# Designing a minibinder against a DUF2388 protein

Our target was a DUF2388 domain-containing protein from Gammaproteobacteria, and the sequence we used may be just one domain of it. The site spread across several strands and their neighbouring loops, offering a mixture of charged side chains, exposed backbone and small nonpolar patches.

Here is the target: MRRFALAAALLMFSAATYAYEWPLGIPSDAKSQYFILEIGGKWPGRTVITKRTGADGTNYSKRFYDCLNGSMKYLGNGATLYDMARSKPDQDMAPVAPRSVADYVGREACKR

And here is the starting binder, 69 residues forming two helices: SIEELKKEIEELEKEIKKKKVEKEKEVDKKIEKSGNAGGAEGLIMMYDRELGKMYLKLKKKKEELKKLQ

Co-folded model of the target and the binder:
């Protein structure tokens, strides 16, 4: 009547990473979606990891901010978090342009 | 002089506006051409570094003008 095939139930444990991703509206780049994944460090020296998604795909950036003087540097950048972590950090701090992506990201990081 | 400083500020403001327009155009082109690689971020970073330097220069000139007035 019915044929039972032995189906090995491979329970694929997807590691569902429950990352805190909160969207960040950036008017100067309205064609991309930005998410803050992590805010770290200790005020006034904050770090922040962002994900950017757009027509060109996904990119992850880690930034370090000096909240007292409004400067920042990149600590990493890449198509994956792994690539970001392996990329070469900036050596020097630089000024943040008003209304840039870095400005909005830094405002969020520095208010905490 | 005050008049020379005002002209320098105005010229720098024009250069900043031009650079912002250039950034928008070049980033949009890169997004369209990059496919799935996330390739525009490096260009955004490059332009934002240059704009940051220009805005700092502008801020210093405006502070100098304020002292003279």
């Amino acid at each position: 009547m019915r044929r039972f095939a032995l189906a090995a139930a491979l329970l694929m444990f997807s590691a569902a990473t429950y990352a805190y991703e909160w969207p960040l509206g950036i008017p100067s780049d309205a064609k991309s979606q930005y998410f803050i994944l992590e805010i770290g460090g200790k005020w006034p020296g904050r770090t922040v990891i962002t994900k950017r998604t757009g027509a060109d795909g996904t990119n992850y950036s880690k930034r370090f901010y000096d909240c007292l003087n409004g400067s920042m540097k990149y600590l990493g950048n890449g198509a994956t978090l792994y690539d970001m972590a392996r990329s070469k950090p900036d050596q020097d701090m630089a000024p943040v342009a008003p209304r840039s992506v870095a400005d909005y990201v830094g405002r969020e990081a520095c208010k905490r | 002089s005050i008049e020379e400083l005002k002209k320098e500020i105005e010229e720098l403001e024009k250069e900043i506006k031009k650079k912002k327009v250039e950034k928008e155009k070049e980033v949009d082109k890169k997004i369209e051409k990059s496919g799935n690689a996330g390739g525009a971020e490096g260009l955004i970073m490059m332009y934002d570094r240059e704009l940051g330097k220009m805005y700092l220069k502008l801020k210093k000139k405006k502070e100098e003008l304020k002292k003279l007035q």

Every structure and binding outcome that follows came from a computational prediction, and none was measured in an experiment.

Let's get our bearings. On the binder's first helix, D28 formed a salt bridge with target K31, and I31 rested against target A55 and D56. The second helix began with A37, G38 and A40 hydrogen bonding through their backbones to target D56. Further along, binder E41 paired with target R52 and R63, M45 lay against target Y74 and N77, and R49 paired with target D90. Binder Y55 and L56 met the target loop from P95 to P98.

Each candidate carried substitutions in the binder and was compared with the best design so far, which I'll call the reference.

## 1. M45V

The complex between the target and the M45V variant was predicted to hold together less tightly than the reference. Methionine had reached from the second helix to target Y74 and N77. With valine, the binder could not be placed reliably, so we have no new contacts to inspect. A short, branched side chain plausibly lacked the reach, and valine also suits helices less well. M45 stayed.

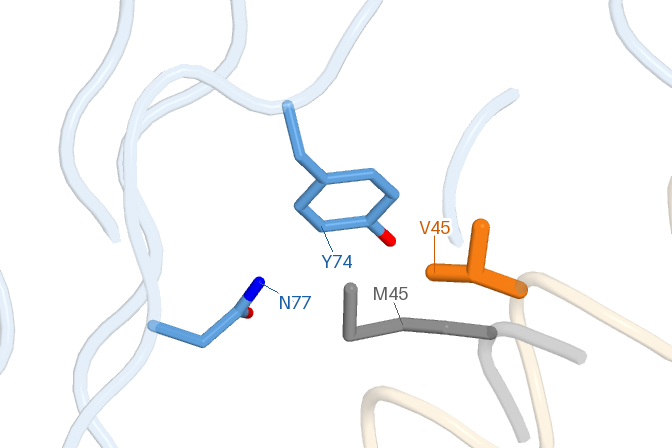
M45V beside target Y74 and N77, with the old side chain in gray, the new one in orange and target residues in blue. Each close-up shows one of several predicted models, with close polar atoms joined by dashes; the text follows the consensus of the predictions, so the two can differ.

## 2. K20E

K20E greatly increased the predicted affinity relative to the reference. Lysine, on the first helix, had made no lasting contact with the target, whereas glutamate formed a salt bridge with target R99. Binder Y55 also gained a hydrogen bond to R99, and D28 settled against target K31. Reversing the charge probably turned an unfavourable neighbour of that arginine into a partner. This candidate became the reference.

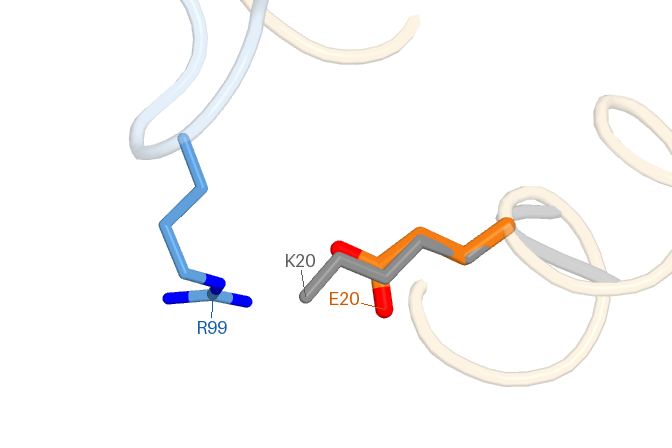
K20E shown with target R99.

## 3. E41Y and I44D

With E41Y and I44D, the binder was expected to bind far less tightly. On the second helix, E41 had formed salt bridges with target R52 and R63, touched N59 and hydrogen bonded to S61, while I44 leaned on target R52. No dependable arrangement emerged for the variant. Losing either the charge pairing or the nonpolar contact could have hurt, and we cannot separate the two. Neither substitution was kept.

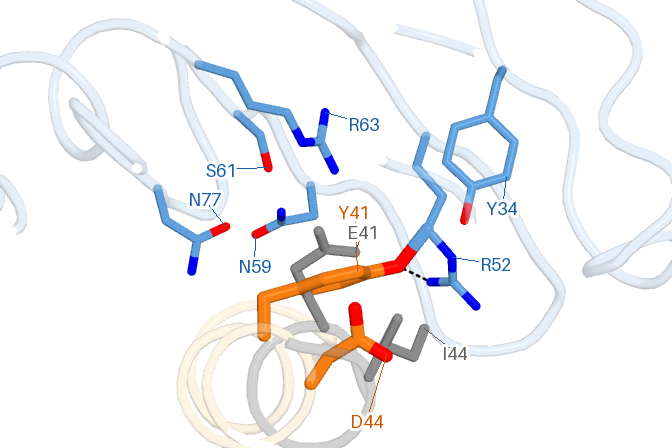
E41Y and I44D among target Y34, R52, N59, S61, R63 and N77.

## 4. G35R and G52M

For G35R with G52M, the affinity prediction came back sharply down. Binder G35, in the connecting loop, had grazed target A55 to G57, and G52, on the second helix, had grazed target P95 to A97. The variant's placement was uncertain. These glycines may have allowed a close approach that long side chains obstructed, though either substitution could have been responsible. The reference stood.

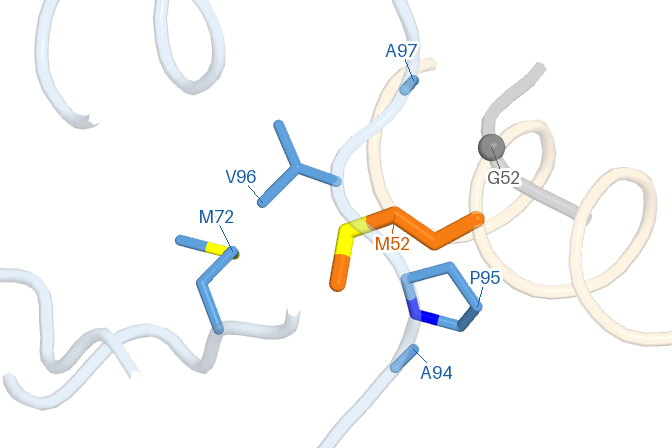
G52M beside target M72 and A94 through A97.

## 5. D28Y

The D28Y complex was modelled as about as tight as the reference. Aspartate on the first helix had made a salt bridge with target K31. Tyrosine instead lay against target D29 and K31 and hydrogen bonded to the backbone of A30, while binder E41 lost its pairing with target R63. Gains and losses apparently cancelled, and D28 stayed.

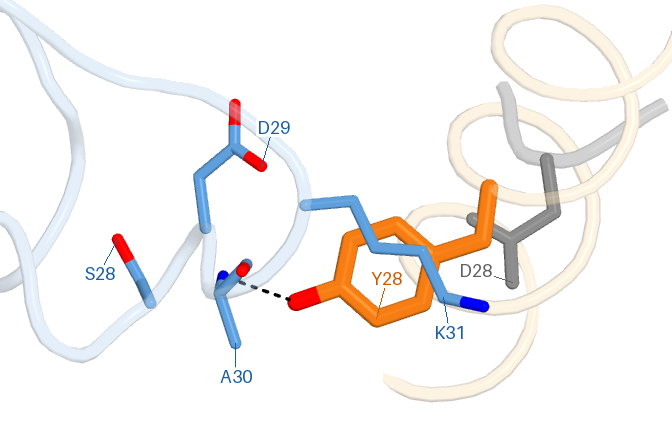
D28Y with target S28, D29, A30 and K31.

## 6. G38L

Putting G38L on the binder increased its computed affinity. Near the start of the second helix, glycine had shared a backbone hydrogen bond with target D56. Leucine instead nestled against target N77 and G78. Next door, binder A37 gained a backbone hydrogen bond to target R52 and contact with D56, and binder E32 replaced D28 as the charged partner of target K31.

Hydrogen bonds from binder A40 to target D56 and from E41 to target S61 disappeared. The new packing and the reseated helix end presumably outweighed those losses. G38L joined K20E in the reference.

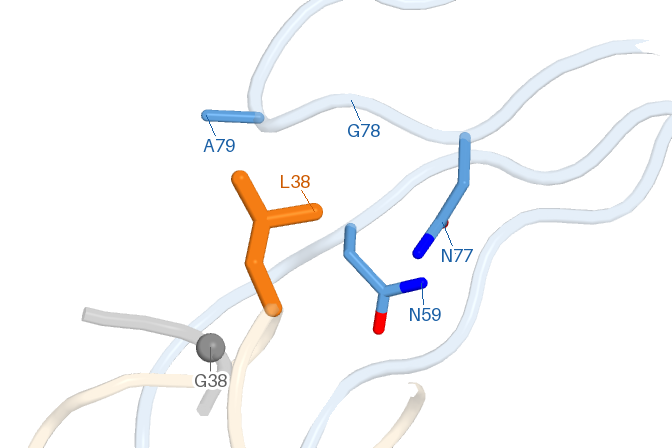
G38L near target N59, N77, G78 and A79, with the old binder laid onto the new pose.

## 7. E20D and G52I

With E20D and G52I, we had a binder expected to bind much more weakly. E20 had paired with target R99, and G52 had sat just off target P95 to A97; the variant gave no trustworthy pose. Aspartate keeps the charge but shortens the reach, and isoleucine adds bulk beside the target loop. Both candidates that enlarged position 52 fared badly, which suggests crowding, but neither changed it alone. Both substitutions were dropped.

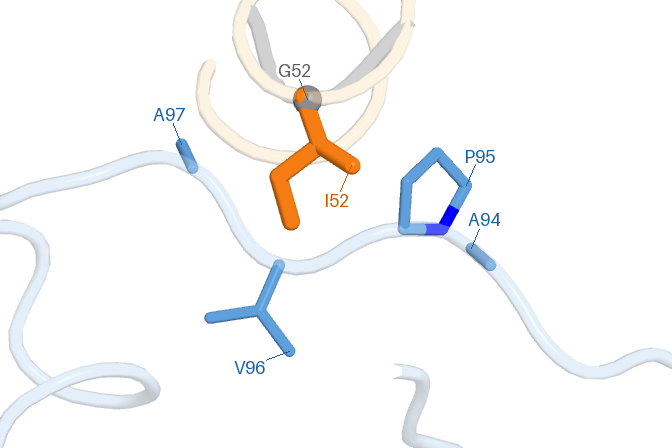
G52I beside target A94 through A97, with the variant laid onto the earlier design's pose.

## 8. A37L

For A37L, predicted affinity went down. At the tip of the second helix, alanine had fitted against target D56 through N59, with its backbone hydrogen bonded to R52 and D56. Leucine still touched D56 through T58 but lost both bonds, and binder L38 came away from target N77. The larger side chain probably kept the backbone from seating closely. A37 stayed.

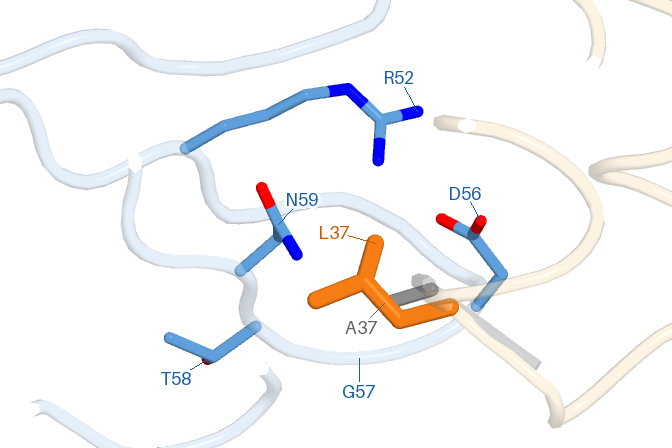
A37L with target R52 and D56 through N59.

## 9. N36H

The target was predicted to hold the N36H variant about as tightly as the reference. Asparagine and histidine at this loop position both only brushed target D56, which may explain the indifference. Elsewhere, binder E41 gained hydrogen bonds to target N59 and S61, while L38 lost contact with target G78. The substitution was not carried forward.

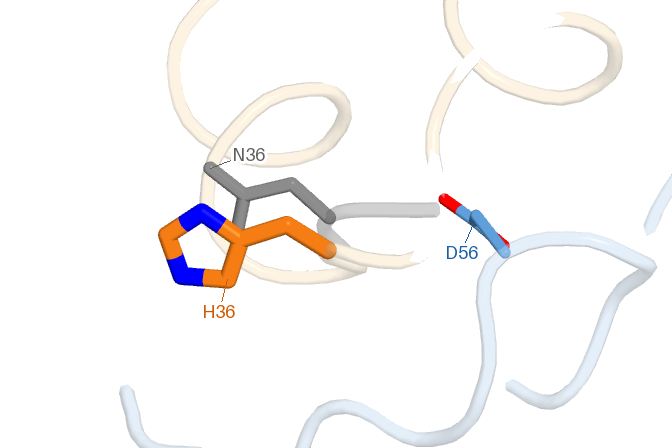
N36H beside target D56.

## 10. A37Y

A37Y decreased the modelled affinity relative to the reference. Alanine's backbone hydrogen bonds and snug fit gave way to a glancing contact with target D56. Binder L38 lost target N77 and G78, and E41 lost its salt bridge with target R63, although D28 regained one with target K31. As with leucine, the likely problem was too much bulk at a close approach. The reference kept its alanine.

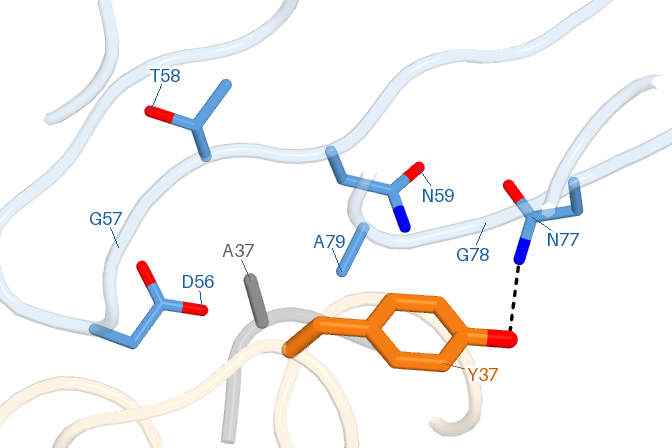
A37Y with target D56 through N59 and N77 through A79.

## 11. Y55R

With Y55R, the binder was expected to bind far less tightly. Tyrosine, on the second helix, had rested on target P98 and hydrogen bonded to R99. The arginine variant found no convincing position. Aromatic rings pack well against proline, so the substitution probably removed a useful surface while bringing a positive charge close to target R99. Y55 stayed.

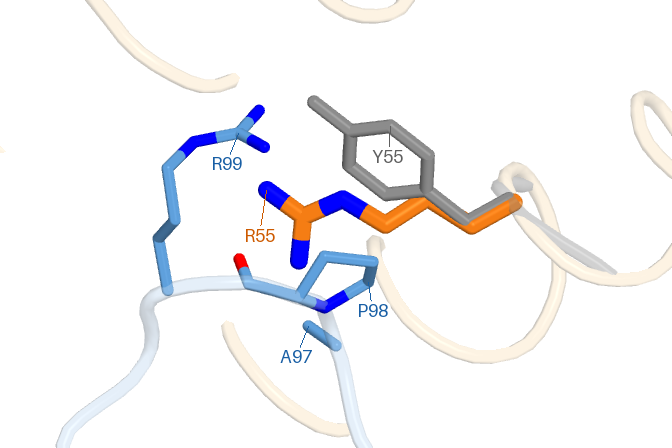
Y55R near target A97, P98 and R99, with the variant laid onto the earlier design's pose.

## 12. G35S and M45Q

For G35S with M45Q, the affinity prediction came back up. Serine in the loop, like glycine before it, only skimmed target D56. Glutamine kept methionine's contact with target Y74 and added a hydrogen bond to N77. Binder L38 also gained contacts with target N59 and A79, and E41 gained a hydrogen bond to N59.

Unlike valine, glutamine offers roughly methionine's reach, and it ends in a polar group. That makes it a tempting explanation, but no candidate separated it from G35S. Both substitutions entered the reference.

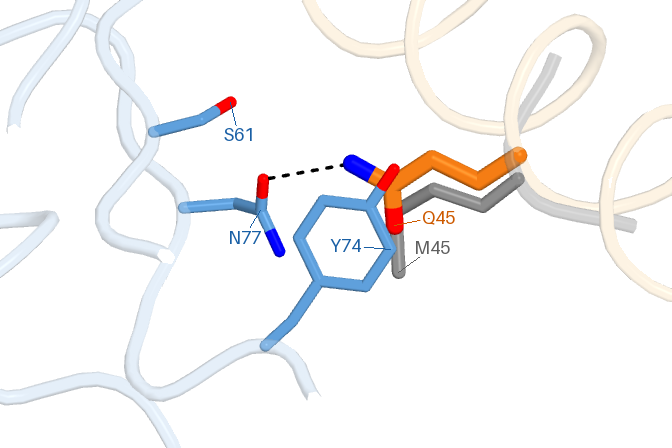
M45Q with target S61, Y74 and N77.

## 13. A37L

Made on this updated reference, A37L gave a complex predicted to be less tight. This time leucine lost all of alanine's contacts and merely grazed target A79. Binder L38 left target N77 and A79, and E41 lost its hydrogen bond to target N59. Gains elsewhere, including a backbone hydrogen bond from binder A40 to target D56, apparently did not compensate. Position 37 again seemed short of room, and alanine stayed.

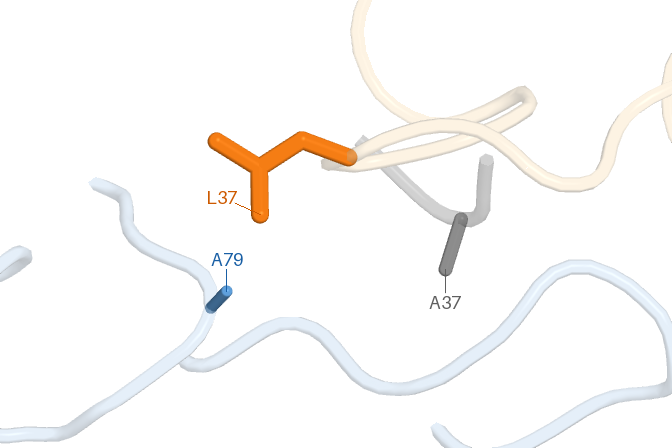
A37L near target A79, with the old binder laid onto the new pose.

## 14. L38V

L38V left the computed affinity roughly matched to the reference. Leucine had touched target N59 and N77 through A79. Valine kept G78 and A79 and made a backbone hydrogen bond to N77. Binder Q45 lost its hydrogen bond to target N77, while E41 exchanged one with target N59 for one with Y34. A smaller nonpolar side chain seemed adequate here, but with no clear gain, L38 remained.

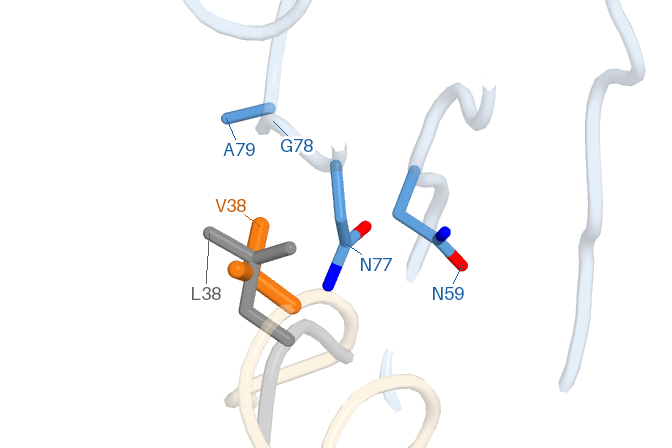
L38V with target N59, N77, G78 and A79.

## 15. E32Q

With E32Q, the binder was expected to bind about as tightly. Removing this charge from the first helix reduced a salt bridge with target K31 to a passing contact. Binder D28, one turn away, took up the pairing, which probably covered the loss. The reference retained E32.

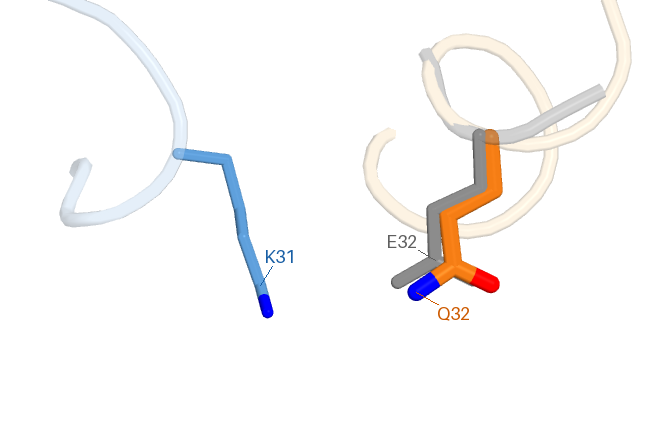
E32Q beside target K31.

## 16. R49A

For R49A, predicted affinity was essentially flat. This second-helix arginine had paired with target D90 at the start, but by now it only brushed D90 and Y74, so there was probably little to lose. Alanine made no stable contact; binder D48 gained one with target S100, and L38 lost target A79. R49 stayed.

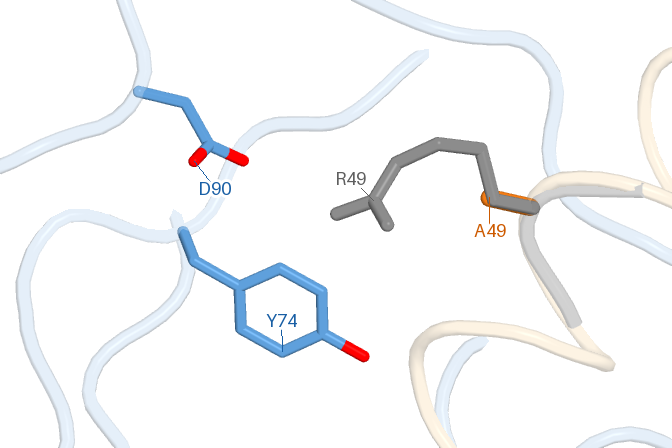
R49A with target Y74 and D90.

## What this target wants from a binder

The best design was candidate 12, carrying K20E, G35S, G38L and M45Q. It was predicted to bind far better than the start, with a confidently modelled interface.

Here is its sequence: SIEELKKEIEELEKEIKKKEVEKEKEVDKKIEKSSNALGAEGLIQMYDRELGKMYLKLKKKKEELKKLQ

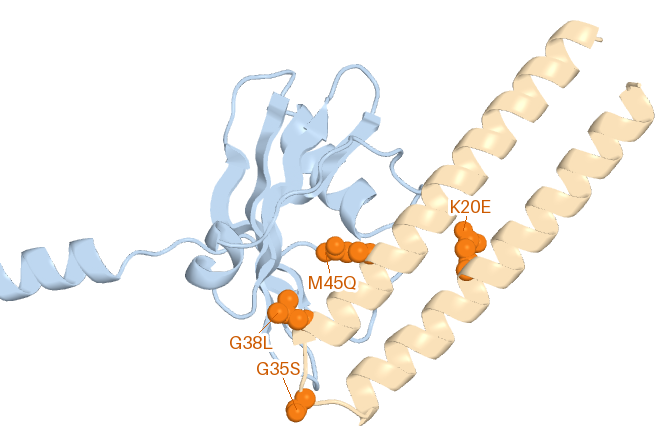
The final complex, with the target in pale blue, the binder in pale orange and the side chains that differ from the start as orange spheres.

So what should you take away? The predictions favoured a closely seated start to the second helix: a small alanine at binder position 37, its backbone bonded to target R52 and D56, beside leucine or valine at 38 against target G78 and A79. They favoured a long side chain at 45 reaching target Y74 and N77, with glutamine succeeding alongside G35S. Glutamate at 41 supplied polar contacts, though it was never changed alone.

Near target P98 and R99, they favoured tyrosine at binder position 55 and glutamate over lysine at 20, although that glutamate's salt bridge was not among the final contacts. Binder I31 and L56 supplied nonpolar packing, an acid at either 28 or 32 seemed enough for target K31, and positions 36 and 49 tolerated the substitutions tried.

The predictions argued against bulk at 37, valine at 45 and arginine at 55. More tentatively, because those substitutions came in pairs, they argued against enlarging G52 or disturbing E41 and I44.